User: The target is a BrnT family toxin from Alphaproteobacteria.

Target sequence: MLEWDENKSRKCLEDQGFDFSIAYDFDFTTAVIFTDDRKDYGEIRYKAFNMIGIVLYNVVFTRRGENIRIISIRRVHKKEGKHYGF

Starting nanobody, numbered sequentially along the chain: QVQLQESGGGLVQAGGSLRLSCAAAGRTDSIQSMGWFRQAPGKEREFVGTMYRRSGSTYYADSVKGRFIISRDNAKNTVYLQMNSLKPEDTAVYYCAATVLPRGSPRREDYWGQGTQVTVSS

All structures and outcomes here are computed, and none of these binders has been made or measured.

What does Q32S do in the nanobody's CDR1?

Model: Q32S is predicted to be highly damaging. Q32 hydrogen-bonds to the backbone of target D25 and G53 and rests against target I52. With serine, no reliable binding pose emerges, probably because the shorter side chain cannot span those sites.

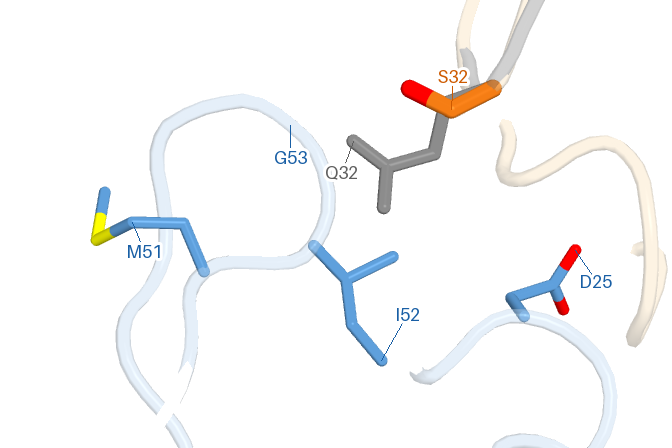
Q32S overlaid on the earlier pose near target D25, I52 and G53, with the old side chain gray, the new one orange and target residues blue. In every panel, a dashed line is a polar contact in that particular model; the text follows the consensus of the predictions, so the two can differ.

User: What about D110V in CDR3?

Model: This variant ranks far worse than the starting design. D110 makes no lasting contact with the target, yet valine leaves the binding pose uncertain. The contacts do not explain this, though the aspartate may help shape the loop.

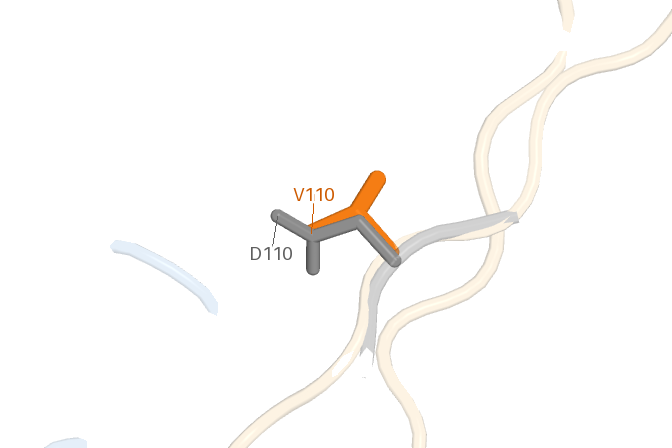
D110V overlaid on the earlier pose, with no target residue near enough to show.

User: How does Y52K fare in CDR2?

Model: The modelled interface deteriorates sharply. Binder Y52 lies against target I22, D25, I52 and Y57, and hydrogen-bonds to that Y57. Lysine yields no dependable pose, plausibly because a flexible, charged chain replaces a flat ring in a largely hydrophobic patch.

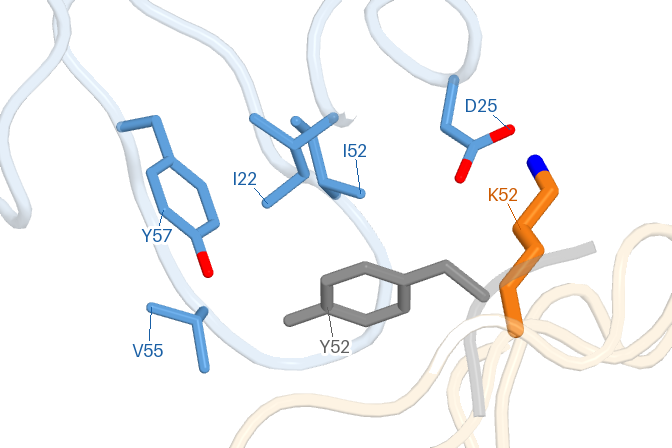
Y52K with target I22, D25, I52 and Y57.

User: And T99R in CDR3?

Model: T99R is predicted to destabilize the complex severely. Binder T99 sits against target G53, and with arginine the nanobody has no convincing placement. Glycine allows a close approach, which likely leaves too little room for such a long side chain.

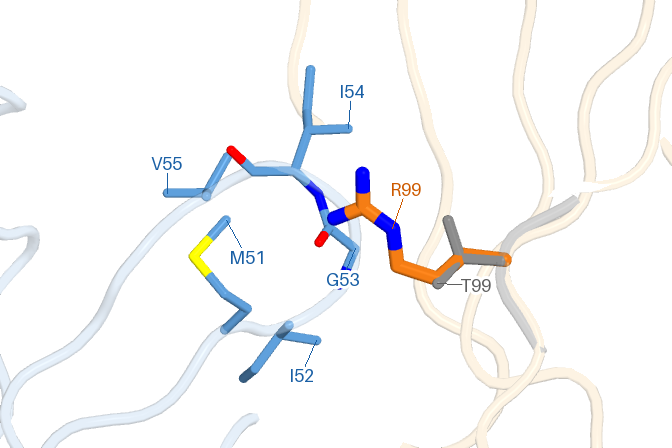
T99R overlaid on the earlier pose near target I52, G53 and I54.

User: What happens with Y59F in CDR2?

Model: It scores far below the starting design. Binder Y59 leans on target V55 and R75, while the phenylalanine variant has no well-defined pose. Only a hydroxyl is removed, and it has no modelled hydrogen bond to the target, so the contacts leave the size of the loss unexplained.

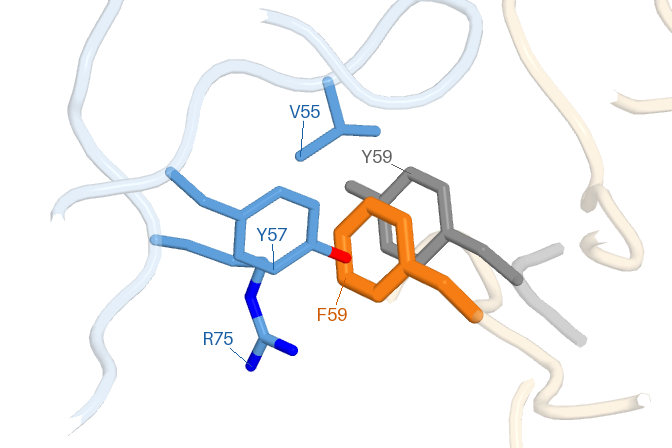
Y59F with target V55, Y57 and R75.

User: What does Y52R do?

Model: Y52R also ranks far worse. Arginine could in principle pair with target D25, but no trustworthy pose results. As with lysine, positive charge seems a poor substitute for the ring's fit against target I22, I52 and Y57.

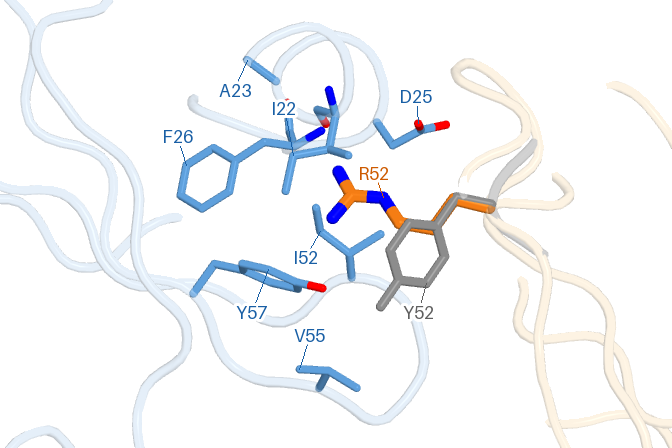
Y52R overlaid on the earlier pose near target I22, D25, I52 and Y57.

User: And Y52M?

Model: Methionine is predicted to be very damaging too, and leaves the pose unresolved. It is uncharged and hydrophobic, so charge alone cannot account for all three losses. The site probably needs tyrosine's aromatic shape, its hydrogen bond to target Y57, or both.

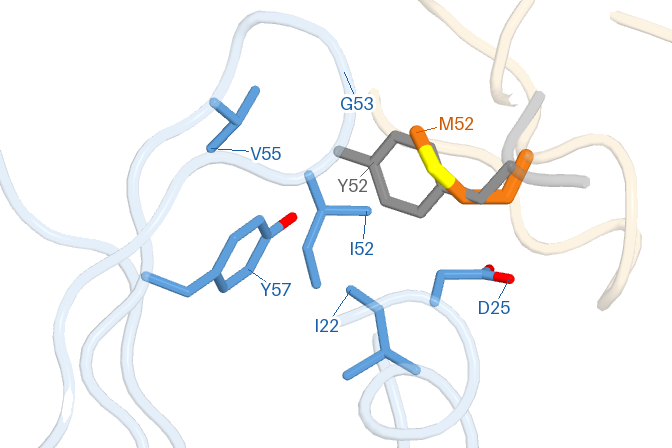
Y52M with target I22, D25, I52 and Y57.

User: How about L101A in CDR3?

Model: The modelled interface improves greatly, making this the best design so far. Binder L101 lies against target D27, whereas alanine has no persistent contact. Instead, binder R103 now rests on D27 and hydrogen-bonds to the backbone of target Y24 and F26. Removing leucine apparently lets the loop settle with a better-suited polar residue beside the aspartate. Later variants keep L101A.

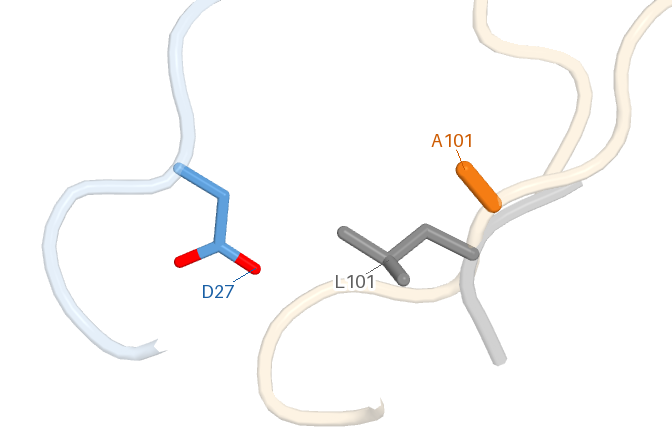
L101A with target D27.

User: What does D110V do alongside L101A?

Model: It scores far below L101A alone. Neither aspartate nor valine holds a contact with the target, so the contacts again offer no explanation. Losses in both backgrounds suggest that D110 has a role within the nanobody itself.

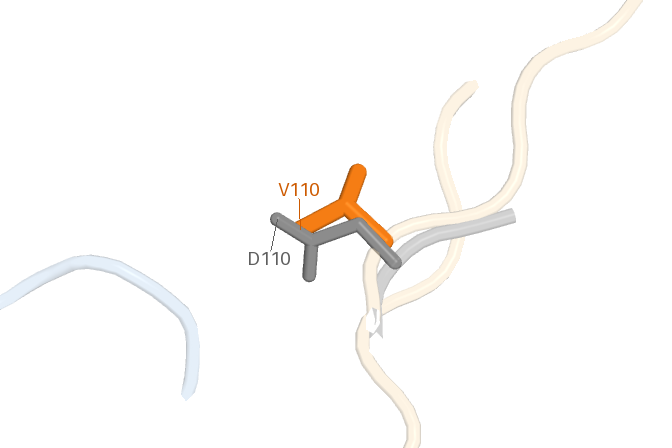
D110V, with no target residue within drawing range.

User: And R108I in CDR3?

Model: R108I is predicted to destabilize the complex strongly. Binder R108 lies along target M51 and hydrogen-bonds to the backbone of target G53. Isoleucine gives no credible pose. It might suit methionine, but it is shorter and its side chain cannot donate that bond.

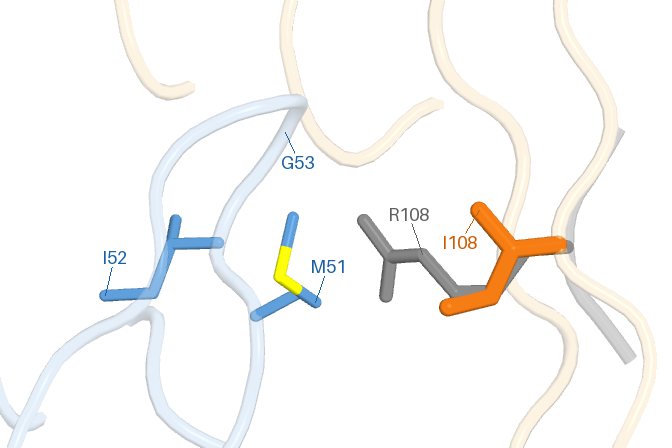
R108I overlaid on the earlier pose near target M51, I52 and G53.

User: What about S105D, in the same loop?

Model: The variant ranks far worse than the best design so far. Serine and aspartate both only graze target D27 and T30, so the contacts show little change. One plausible cause is repulsion between the new negative charge and D27.

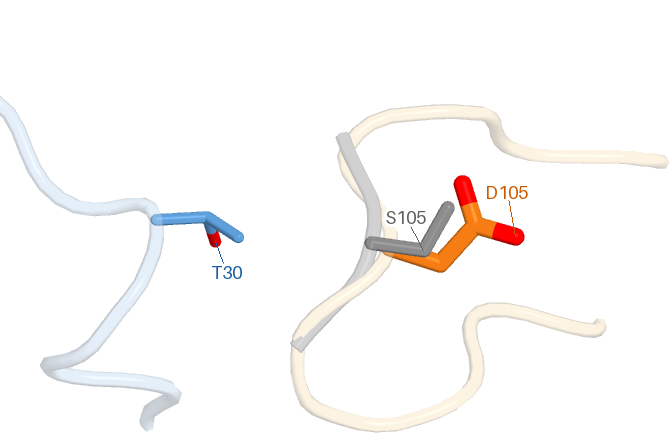
S105D with target T30.

User: How does S57I fare in CDR2?

Model: S57I is predicted to be advantageous, and it joins L101A in the best design so far. Binder S57 only brushes target S21 and I22, while isoleucine nestles against target F18 and I22. The larger, nonpolar side chain probably covers hydrophobic surface that serine leaves exposed.

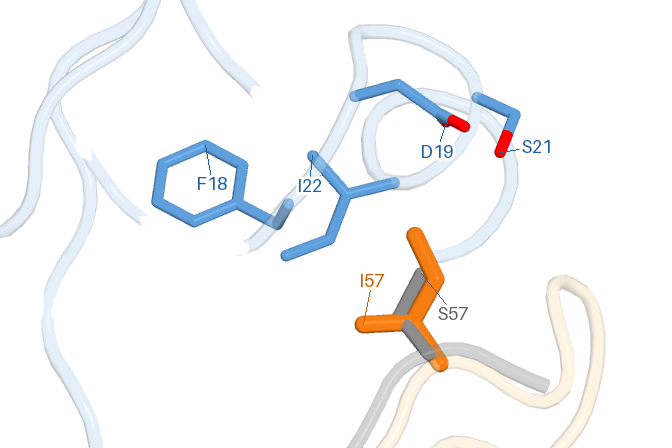
S57I with target F18, S21 and I22.

User: What does Q32S do in this background?

Model: The modelled interface deteriorates markedly. This time there is a pose to inspect: serine only skims target D25 and G53, losing glutamine's hydrogen bonds to their backbone and its packing on target I52. That supports the idea that this position needs reach as well as polarity.

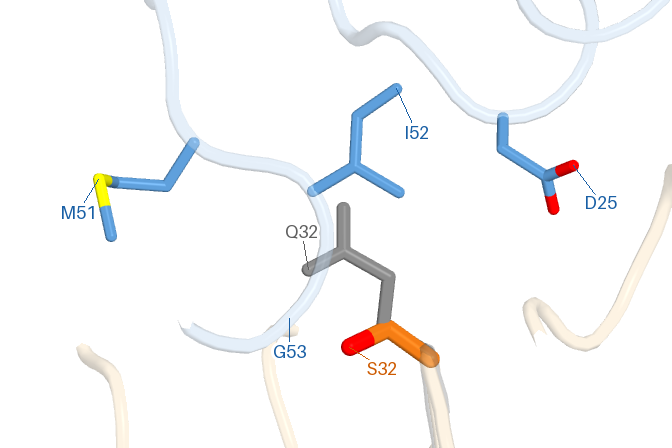
Q32S with target D25, I52 and G53.

User: And G104H in CDR3?

Model: It scores far below the best design so far. The backbone of binder G104 hydrogen-bonds to target D27, while histidine keeps no stable contact. Binder R103 also loses its bonds to the backbone of target Y24 and F26. Glycine's small size and backbone freedom likely permit the loop shape that both residues need.

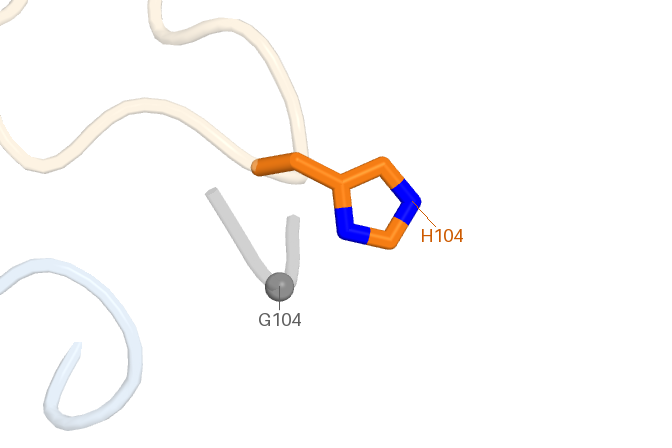
G104H with the earlier binder overlaid on the new pose and no target residue close enough to draw.

User: What happens with I57N?

Model: I57N is predicted to be severely damaging. Binder I57 fits against target F18 and I22, and asparagine leaves no reliable pose. Its size is similar but it is polar, which, together with the earlier serine, suggests that this patch rewards nonpolar bulk.

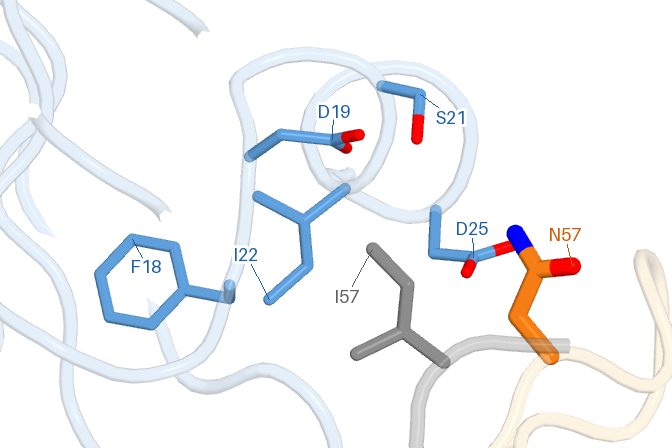
I57N with target F18, S21 and I22.

User: How about T99S?

Model: This variant ranks far worse. Serine still touches target G53, but two hydrogen bonds vanish elsewhere: from the backbone of binder R53 to target D25, and from binder R108 to the backbone of target G53. Threonine's methyl group may brace the surrounding loops. With arginine also disfavored, the position appears to need a close fit in size.

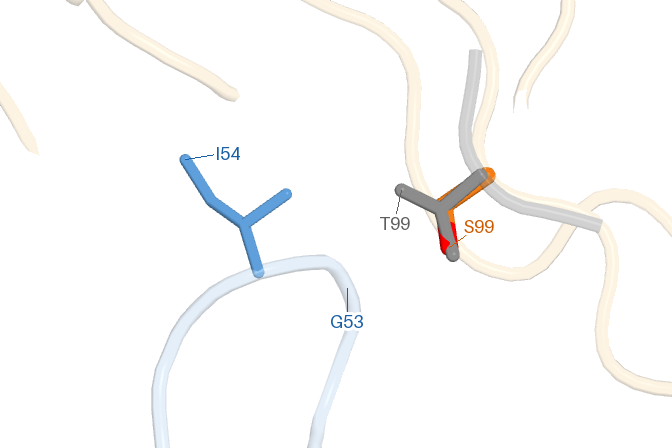
T99S with target G53 and I54.

User: And S33D in CDR1?

Model: S33D is predicted to stabilize the complex and is carried into the best design so far. Both side chains make only glancing contact with target G53, and binder R54 stops packing on target D25, so the contacts do not account for the gain. An effect on the nanobody's own loops is possible.

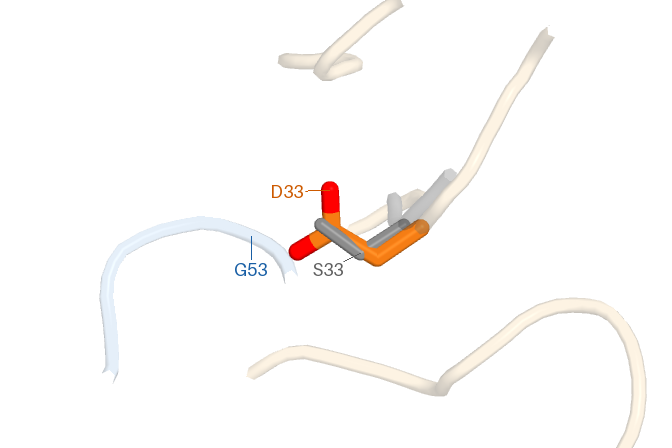
S33D with target G53.

User: What does R108I do with S33D present?

Model: Once more, the modelled interface deteriorates sharply. Arginine's packing on target M51 and its bond to the backbone of target G53 give way to an uncertain pose. The mutations added since the earlier attempt do not appear to make R108 dispensable.

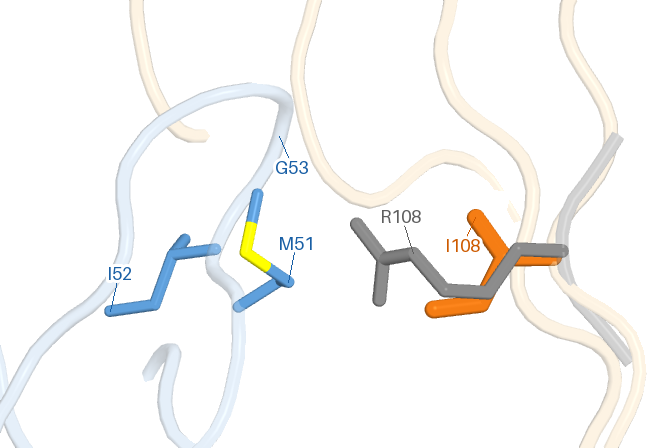
R108I overlaid on the earlier pose beside target M51, I52 and G53.

User: Which design is best overall?

Model: The one combining L101A, S57I and S33D. It ranks far better than the starting nanobody, and its interface is predicted with confidence.

Final sequence: QVQLQESGGGLVQAGGSLRLSCAAAGRTDSIQDMGWFRQAPGKEREFVGTMYRRSGITYYADSVKGRFIISRDNAKNTVYLQMNSLKPEDTAVYYCAATVAPRGSPRREDYWGQGTQVTVSS

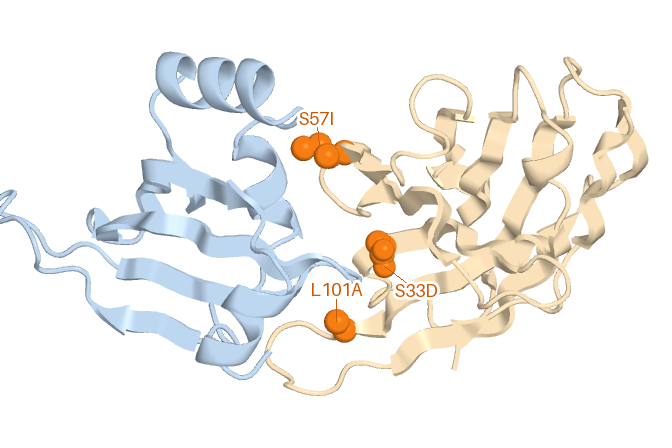
The final complex, with the target pale blue, the binder pale orange and the mutated side chains as orange spheres.

User: What does this target want from a binder?

Model: The predictions favor nonpolar cover for its hydrophobic surface and hydrogen bonds to its exposed backbone. In CDR2, that means tyrosine at binder position 52 against target I22, I52 and Y57, isoleucine at 57 against target F18 and I22, and tyrosine at 59 against target V55 and R75. Binder R53, R54 and S55 hydrogen-bond to target D25, and framework F47 covers target I54, though these four binder positions are not varied here.

Around target G53, the predictions favor long hydrogen-bond donors at binder Q32 and R108, with a compact threonine at 99. Near target D27, they favor a small residue at binder 101 and glycine at 104, which seem to let binder R103 reach the backbone of target Y24 and F26. Aspartate is preferred at binder 33 and 110, for reasons the contacts do not reveal.

On the binder, the changes predicted to be worth avoiding are shortening Q32 or R108, losing the ring at 52 or the hydroxyl at 59, placing a polar residue at 57, resizing T99, adding bulk at 101 or 104, and putting a negative charge at 105 near target D27.